The target is the CheW protein from Chthonomonadaceae.

Target sequence: MAPTTEAAERELQLVAFRLARETYGIEIAAINEIIRPQEVTHVPRSAEDLKGIINLRGKIVPIVNLRRRLGLPEAEEPAAEARTSASSQRVIVVNYDGSLVGLEVDSVVGVLRLSETLIEKPAEMVETVDSEFVLGVGKHQDELIILLNVEAVLKPSDVSGR

Starting minibinder sequence: ESKRHRRILRRVEEALKKNGISKKVREEILRRVREHYEEMVREGQIPDTDDENYILFILVEIDKDDNVRLYLLLLDKDGDALLFANIKVPRNQ

Predicted complex (target, then binder):
């Protein structure tokens, strides 16, 4: 049967989330689950991008400090107690190459659909995030959505300069 | 089992039926959704309440390898995520 998008265009199904002042998206198929942050076990001498590890029902899951990985400002006092929003933080557990890794985010926004034809290369408008971490930028309801390159994010920070 | 939980399971089954998913596969998917929801309640990830003010996203598709995929995202009334499920079941199981 024909896709709802009239066949000619492919659409991405994204889970959208907030990190700092921006909205990002990850393809929904990459996500294993979404949980509240848990206390992590710190790993001595680990990369600064690694917050630590958790035990998720018998599986060891590293939790990436996504702000640090992307070079974003540290989470200061949220403006106006939005939060209050410490209670909105989540860990998006993604499945990468058979392994689970957690990405801590400021909040989850929802699920959205973007046509691939409306997704552009991340040239000049993502000055706050290295383009290697961005698959593209799309627009949804007048808001820019930065498609996260999960593979790039999950590559180890190479202490040997790799 | 809370009223919200039962309503979510009903919504999932309706979406699966709309997509022509066999009874056997529907039962397996519903079992896994139920288990995941109950696990999240036990772990304190979501409250086990009858709060009817929630937002529910459900996506059902059949992938290229003939697997049924169910994605589910539940947000509370404040927009905070309560549950995400990503379930893959072979269509001919």
């Amino acid at each position: 049967m024909a896709p709802t998008t009239e066949a000619a265009e492919r659409e991405l199904q994204l889970v959208a989330f907030r990190l700092a002042r921006e909205t990002y998206g990850i393809e929904i198929a990459a996500i294993n689950e979404i949980i509240r942050p848990q206390e992590v076990t710190h790993v001595p001498r680990s990369a600064e991008d690694l917050k630590g590890i958790i035990n998720l029902r018998g599986k060891i899951v590293p939790i990436v400090n996504l702000r640090r990985r992307l070079g974003l400002p540290e989470a200061e006092e949220p403006a106006a107690e939005a939060r209050t929003s410490a209670s909105s933080q989540r860990v998006i557990v993604v499945n990468y190459d058979g392994s689970l890794v957690g990405l801590e985010v400021d909040s989850v926004v929802g699920v959205l659909r973007l046509s691939e034809t409306l997704i552009e290369k991340p040239a000049e408008m993502v000055e706050t995030v290295d383009s290697e971490f961005v698959l593209g930028v799309g627009k949804h309801q007048d808001e820019l959505i930065i498609l996260l390159n999960v593979e790039a994010v999950l590559k180890p920070s190479d202490v040997s300069g790799r | 089992e809370s009223k919200r939980h039962r309503r979510i399971l009903r919504r999932v089954e309706e979406a699966l039926k709309k997509n022509g998913i066999s009874k056997k596969v529907r039962e397996e998917i519903l079992r896994r959704v139920r288990e995941h929801y109950e696990e999240m309640v036990r772990e304190g990830q979501i409250p086990d309440t009858d709060d009817e003010n929630y937002i529910l996203f459900i996506l059902v598709e059949i992938d290229k390898d003939d697997n049924v995929r169910l994605y589910l995202l539940l947000l509370d009334k404040d927009g905070d995520a309560l549950l995400f499920a990503n379930i893959k079941v072979p269509r001919n199981q």

Every structure described here, and every gain, loss or tie, is computed rather than measured.

## Round 1

Q: What does tyrosine in place of the binder's Met40 do to the strength of the complex?

A: It is predicted to strengthen it. On helix 2, methionine only grazes the target's Glu33 and Arg57. Tyrosine hydrogen-bonds to Glu33 and the target's Ile34 backbone, which probably explains the gain. This variant becomes the reference, the best design so far, on which further replacements are made.

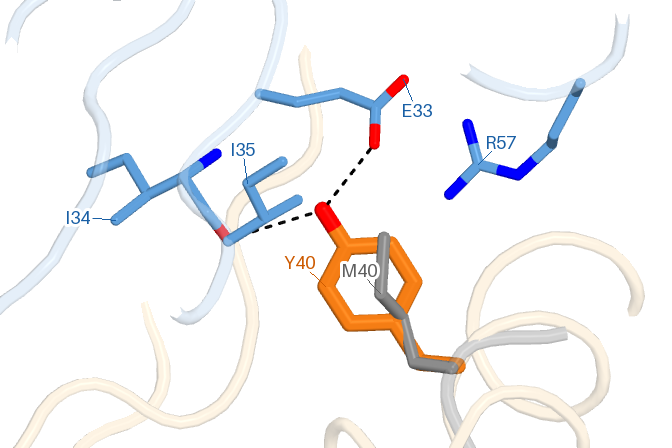
Tyrosine (orange) in place of Met40 (gray), with target Glu33, Ile34, Ile35 and Arg57 (blue). Dashes in these pictures mark polar contacts in a single prediction; some don't hold up in repeat predictions, and the text doesn't count them.

## Round 2

Q: How does serine in place of Glu43 rate as a modification to the binder?

A: Most likely harmful to predicted binding. Glu43, on helix 2, forms a salt bridge with target Arg57. The short, uncharged serine makes no lasting contact, and binder Glu39 also loses its bridge to that arginine. Glu43 stays.

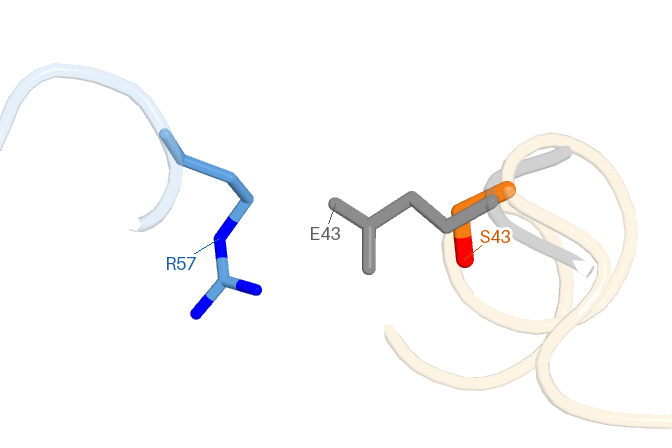
Serine in place of Glu43, with target Arg57.

## Round 3

Q: Does the binder benefit from methionine in place of Tyr40 together with aspartate in place of Glu43?

A: No, the pair is a predicted liability. Aspartate keeps the salt bridge to target Arg57, while methionine rests against target Ile35 without either of tyrosine's hydrogen bonds. Losing those bonds could explain the decline, but aspartate's share is not isolated. Neither is kept.

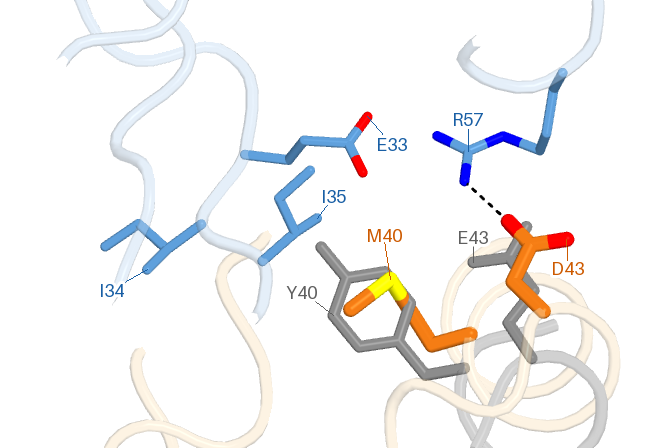
Methionine and aspartate in place of Tyr40 and Glu43, with target Glu33, Ile34, Ile35 and Arg57.

## Round 4

Q: Which binds more strongly, the reference or a variant with tryptophan in place of Asp80?

A: The reference, by a wide predicted margin. Asp80, in a binder loop, hydrogen-bonds to target Ser88. Tryptophan lies against target Ser87 and Ser88 without that bond, and its large ring seems a poor match for these small polar residues.

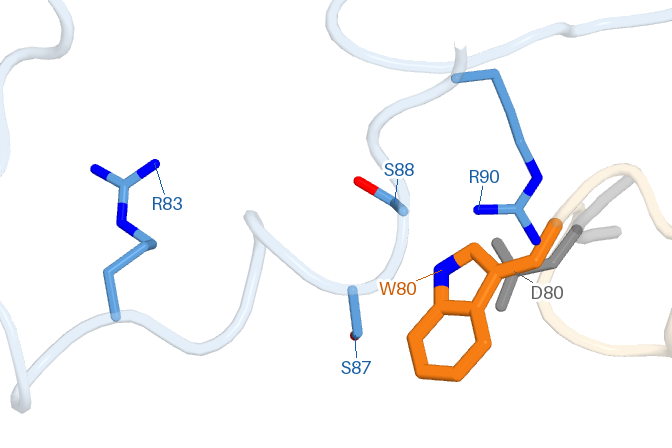
Tryptophan in place of Asp80, with target Arg83, Ser87, Ser88 and Arg90.

## Round 5

Q: Would proline in place of the binder's Asp80 count as affinity-maturing?

A: No, it sharply erodes predicted affinity. Proline touches target Ser88 and Arg90, but its side chain cannot hydrogen-bond. As with tryptophan, added contact apparently fails to make up for the lost bond to Ser88.

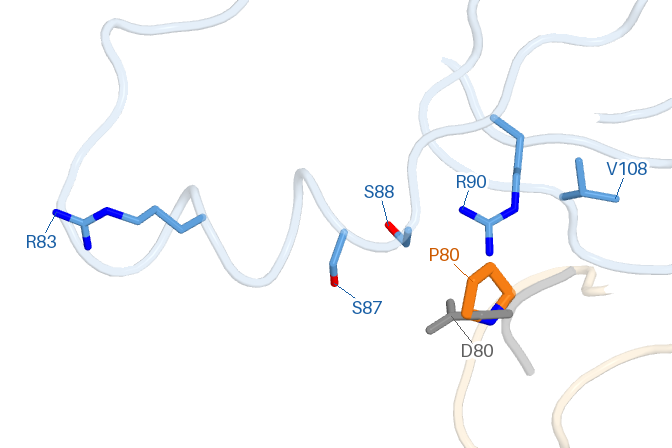
Proline in place of Asp80, with target Ser87, Ser88 and Arg90.

## Round 6

Q: Is valine in place of the binder's Glu43 affinity-enhancing, affinity-reducing or affinity-neutral?

A: Strongly affinity-reducing, in the prediction. Valine cannot form glutamate's salt bridge to target Arg57, and its branched side chain may also suit the helix poorly. The variant cannot be placed reliably on the target, so its contacts are unknown.

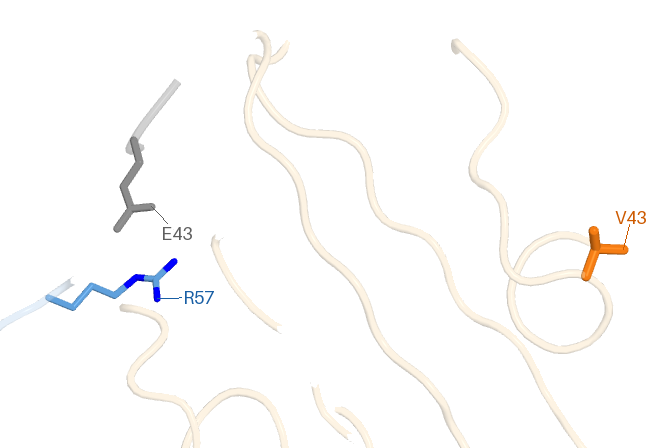
Valine in place of Glu43, overlaid on the reference's pose, with target Arg57.

## Round 7

Q: What does lysine in place of the binder's Asn86 do to the strength of the complex?

A: It greatly weakens the modelled complex. Asn86, on strand 3, hydrogen-bonds to the backbone of target Ile31. Lysine bonds to the target backbone at both Ile31 and Ala29, so the contacts do not explain the loss.

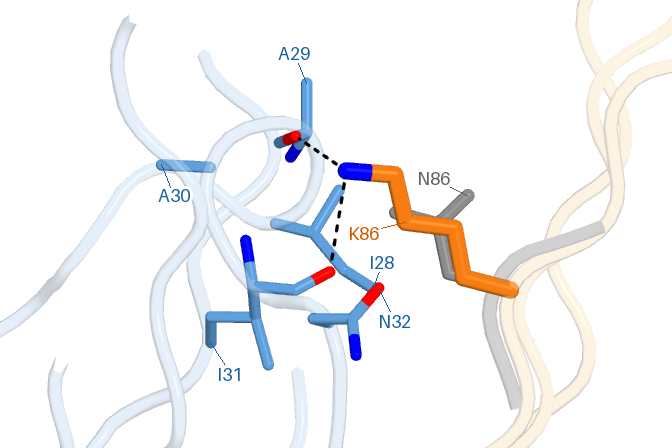
Lysine in place of Asn86, with target Ala29, Ile31 and Asn32.

## Round 8

Q: How does aspartate in place of Tyr71 rate as a modification to the binder?

A: Very harmful to predicted binding. Tyr71, on strand 2, covers target Ile28 and Ala29. A small charged residue probably cannot stand in for the ring on this nonpolar patch, though the variant gives no dependable bound structure to inspect.

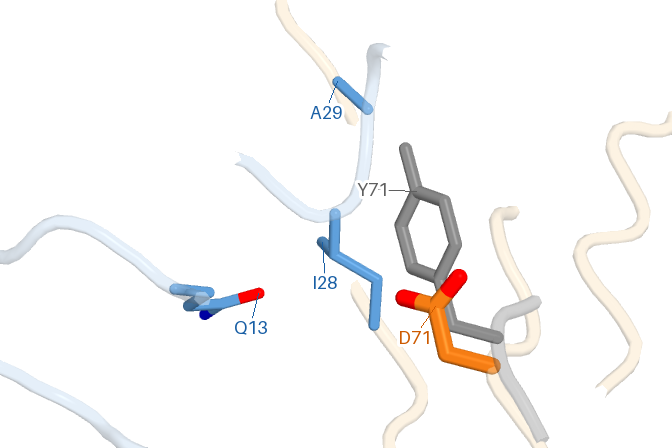
Aspartate in place of Tyr71, with target Gln13, Ile28 and Ala29.

## Round 9

Q: Does the binder gain anything from alanine in place of Tyr40 plus lysine in place of Asp80?

A: No, together they are a large predicted liability. They remove the side chains that hydrogen-bond to target Glu33, Ile34 and Ser88, and the binder's placement becomes uncertain. The loss cannot be assigned to either replacement alone.

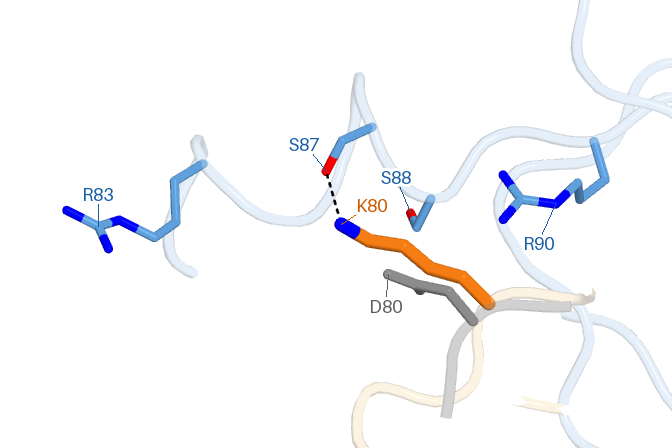
Lysine in place of Asp80, with target Arg83, Ser87, Ser88 and Arg90.

## Round 10

Q: Which binds more strongly, the reference or a variant with glutamate in place of Arg7?

A: The variant is predicted to be stronger. Neither residue at this helix 1 position makes a persistent contact with the target, so the contacts leave the benefit of the charge reversal unexplained. The reference now carries Glu7 and Tyr40.

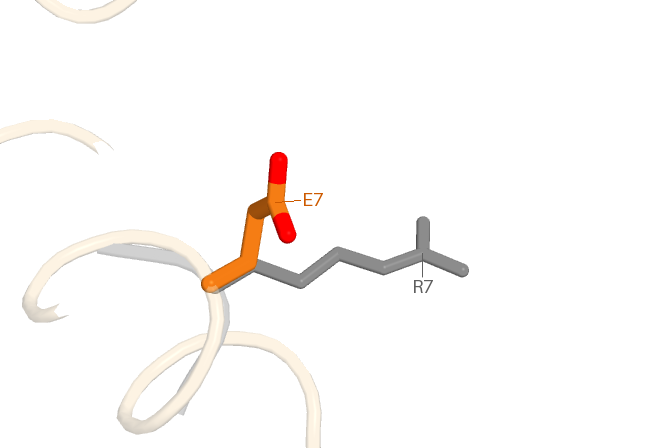
Glutamate in place of Arg7, with no target residue near enough to show.

## Round 11

Q: Would arginine in place of the binder's Glu61 count as affinity-maturing?

A: No, it erodes computed affinity. This position on strand 1 has no stable target contact before or after, and the interface offers no clear reason for the decline. Glu61 stays.

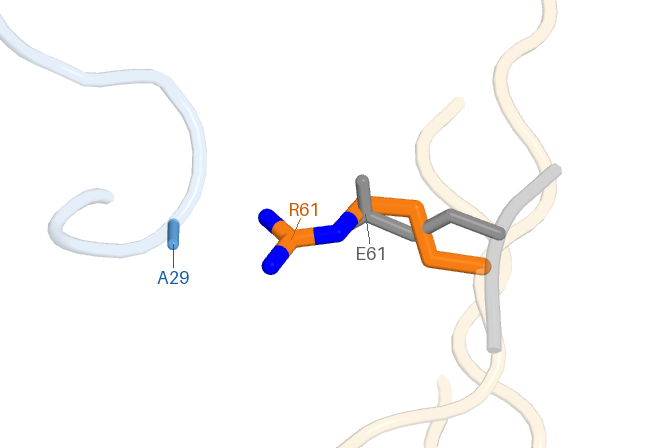
Arginine in place of Glu61, with target Ala29.

## Round 12

Q: Are glutamines in place of the binder's Glu39 and Phe57 affinity-enhancing, affinity-reducing or affinity-neutral?

A: Together they are predicted to enhance affinity. On strand 1, Phe57 lies against target Gly110 and Val111. Glutamine gives up Gly110 but still touches Val111 and hydrogen-bonds to its backbone, and binder Leu59 now reaches Val111 too. On helix 2, Gln39 stays against target Arg57 without glutamate's salt bridge.

The new contacts may outweigh the lost bridge, though neither replacement is tested alone. Both join the reference.

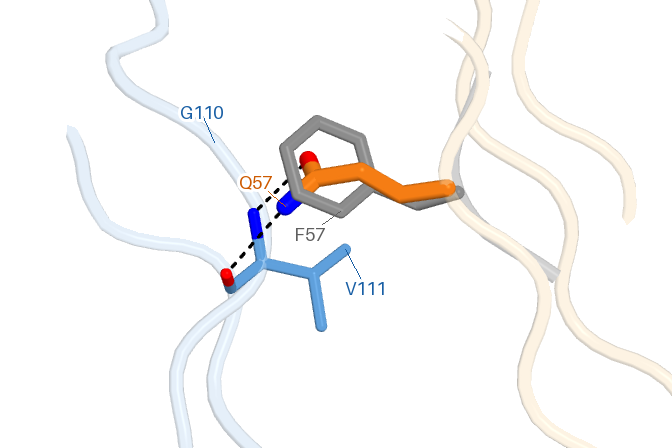
Glutamine in place of Phe57, with target Gly110 and Val111.

## Round 13

Q: What does tryptophan in place of the binder's Tyr40 do to the strength of the complex?

A: It is expected to weaken it greatly. Tryptophan touches target Glu33 but loses the hydrogen bonds to that residue and to the target's Ile34 backbone. This suggests that the site rewards tyrosine's well-placed hydroxyl more than aromatic bulk.

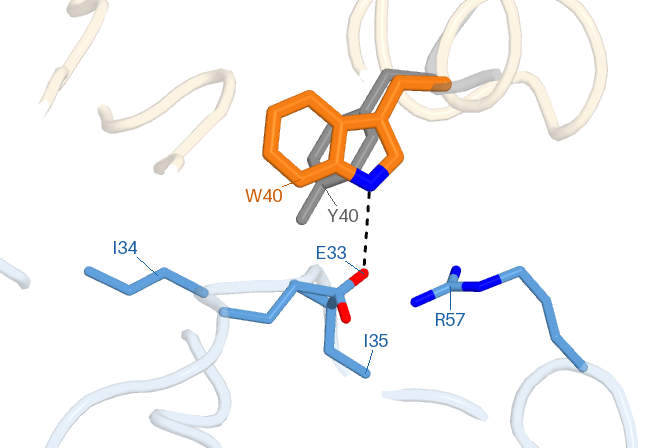
Tryptophan in place of Tyr40, with target Glu33, Ile34, Ile35 and Arg57.

## Round 14

Q: How does lysine in place of Phe84 rate as a modification to the binder?

A: Severely harmful to modelled binding. From strand 3, Phe84 nestles among target Ile28, Ile31, Asn32, Glu33 and Ile34. With lysine, no trustworthy binding arrangement emerges. Putting a charge where a ring meets these isoleucines is probably costly.

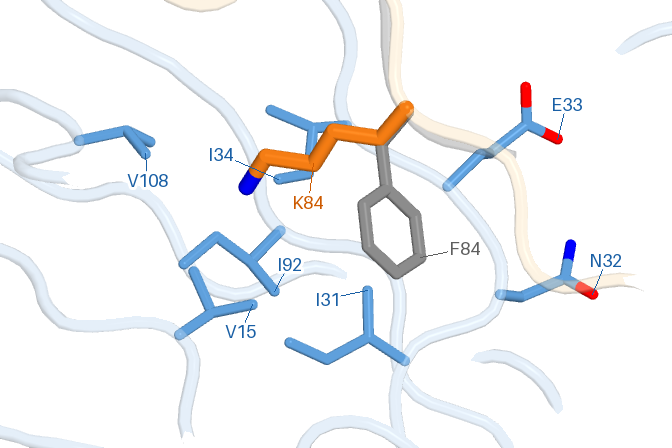
Lysine in place of Phe84, overlaid on the reference's pose, with target Ile31, Asn32, Glu33 and Ile34.

## Round 15

Q: Is there any binding benefit from alanine in place of the binder's Gln45?

A: Neither benefit nor notable harm is predicted. This loop position loses its contact with target Ile35 and its hydrogen bond to the backbone of target Arg36. Its own backbone still bonds to Arg36, and binder Tyr40 gains packing against target Glu33, which may compensate. The reference keeps Gln45.

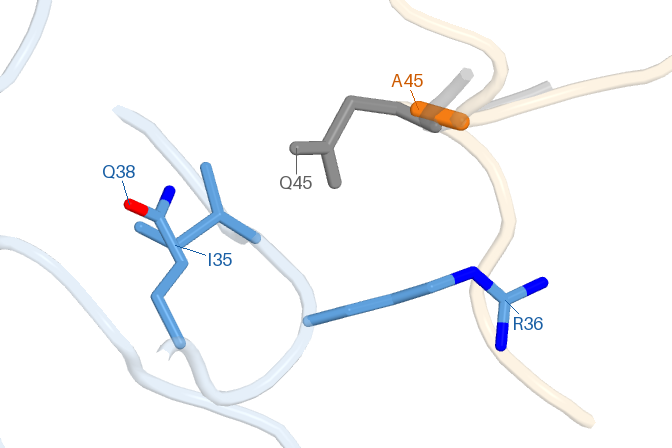
Alanine in place of Gln45, with target Ile35, Arg36 and Gln38.

## Round 16

Q: Which binds more strongly, the reference or a variant with phenylalanine in place of Leu73 and glutamate in place of Asp80?

A: The reference is predicted to bind more strongly. Leu73, on strand 2, meets target Gly110 and Val111, whereas phenylalanine meets target Val15, Ile28 and Val111. Glu80 touches target Ser88 but lacks aspartate's hydrogen bond.

The binder also shifts. Its Asp76 gains a salt bridge to target Arg90, and its Tyr40 and Gln45 settle against target Ile35 and Arg36, respectively. However, Tyr40 loses its bond to the target's Ile34 backbone, and binder Gln57 loses both its bond and its packing with Val111. The losses seem to outweigh the gains, though neither replacement can be blamed alone.

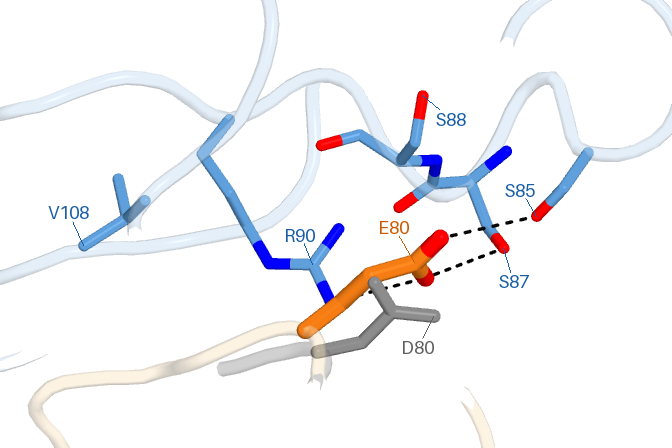
Glutamate in place of Asp80, with target Ser87, Ser88 and Arg90.

## The final design

The best design is the one from round 12, with glutamate in place of Arg7, tyrosine in place of Met40, and glutamines in place of Glu39 and Phe57. It is predicted to bind far better than the start, with a confidently modelled interface.

Final sequence: ESKRHREILRRVEEALKKNGISKKVREEILRRVREHYEQYVREGQIPDTDDENYILQILVEIDKDDNVRLYLLLLDKDGDALLFANIKVPRNQ

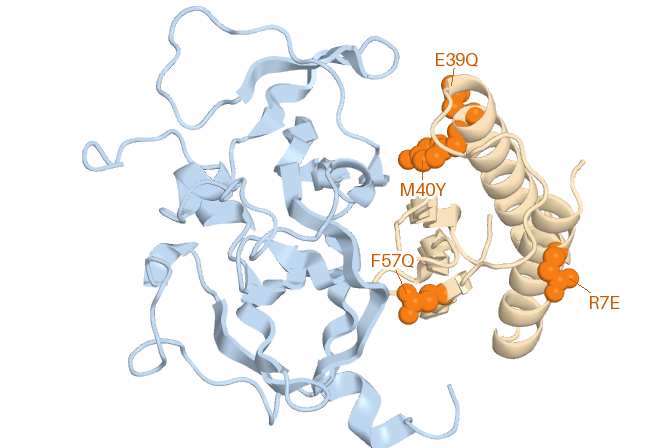
The final complex, with the target pale blue, the binder pale orange and the replaced side chains as orange spheres.

## What this target wants

The predictions favor aromatic rings at binder positions 71 and 84, over the nonpolar patch around target Ile28. They also favor well-placed hydrogen bonds: Tyr40 to target Glu33 and Ile34, Asp80 to target Ser88, and Asn86 to target Ile31. Position 43 does best with a glutamate facing target Arg57. Binder Gln57, bonded to the target's Val111 backbone and joined there by binder Leu59 and Leu73, is favored in combination with Gln39. Glu7 helps for unclear reasons, while the Gln45 side chain looks dispensable.

The predictions argue against charged replacements at binder positions 71 and 84, removing the acid at 43, lysine at 86 and arginine at 61. They also disfavor trading the hydrogen bonds at 40 and 80 for packing alone.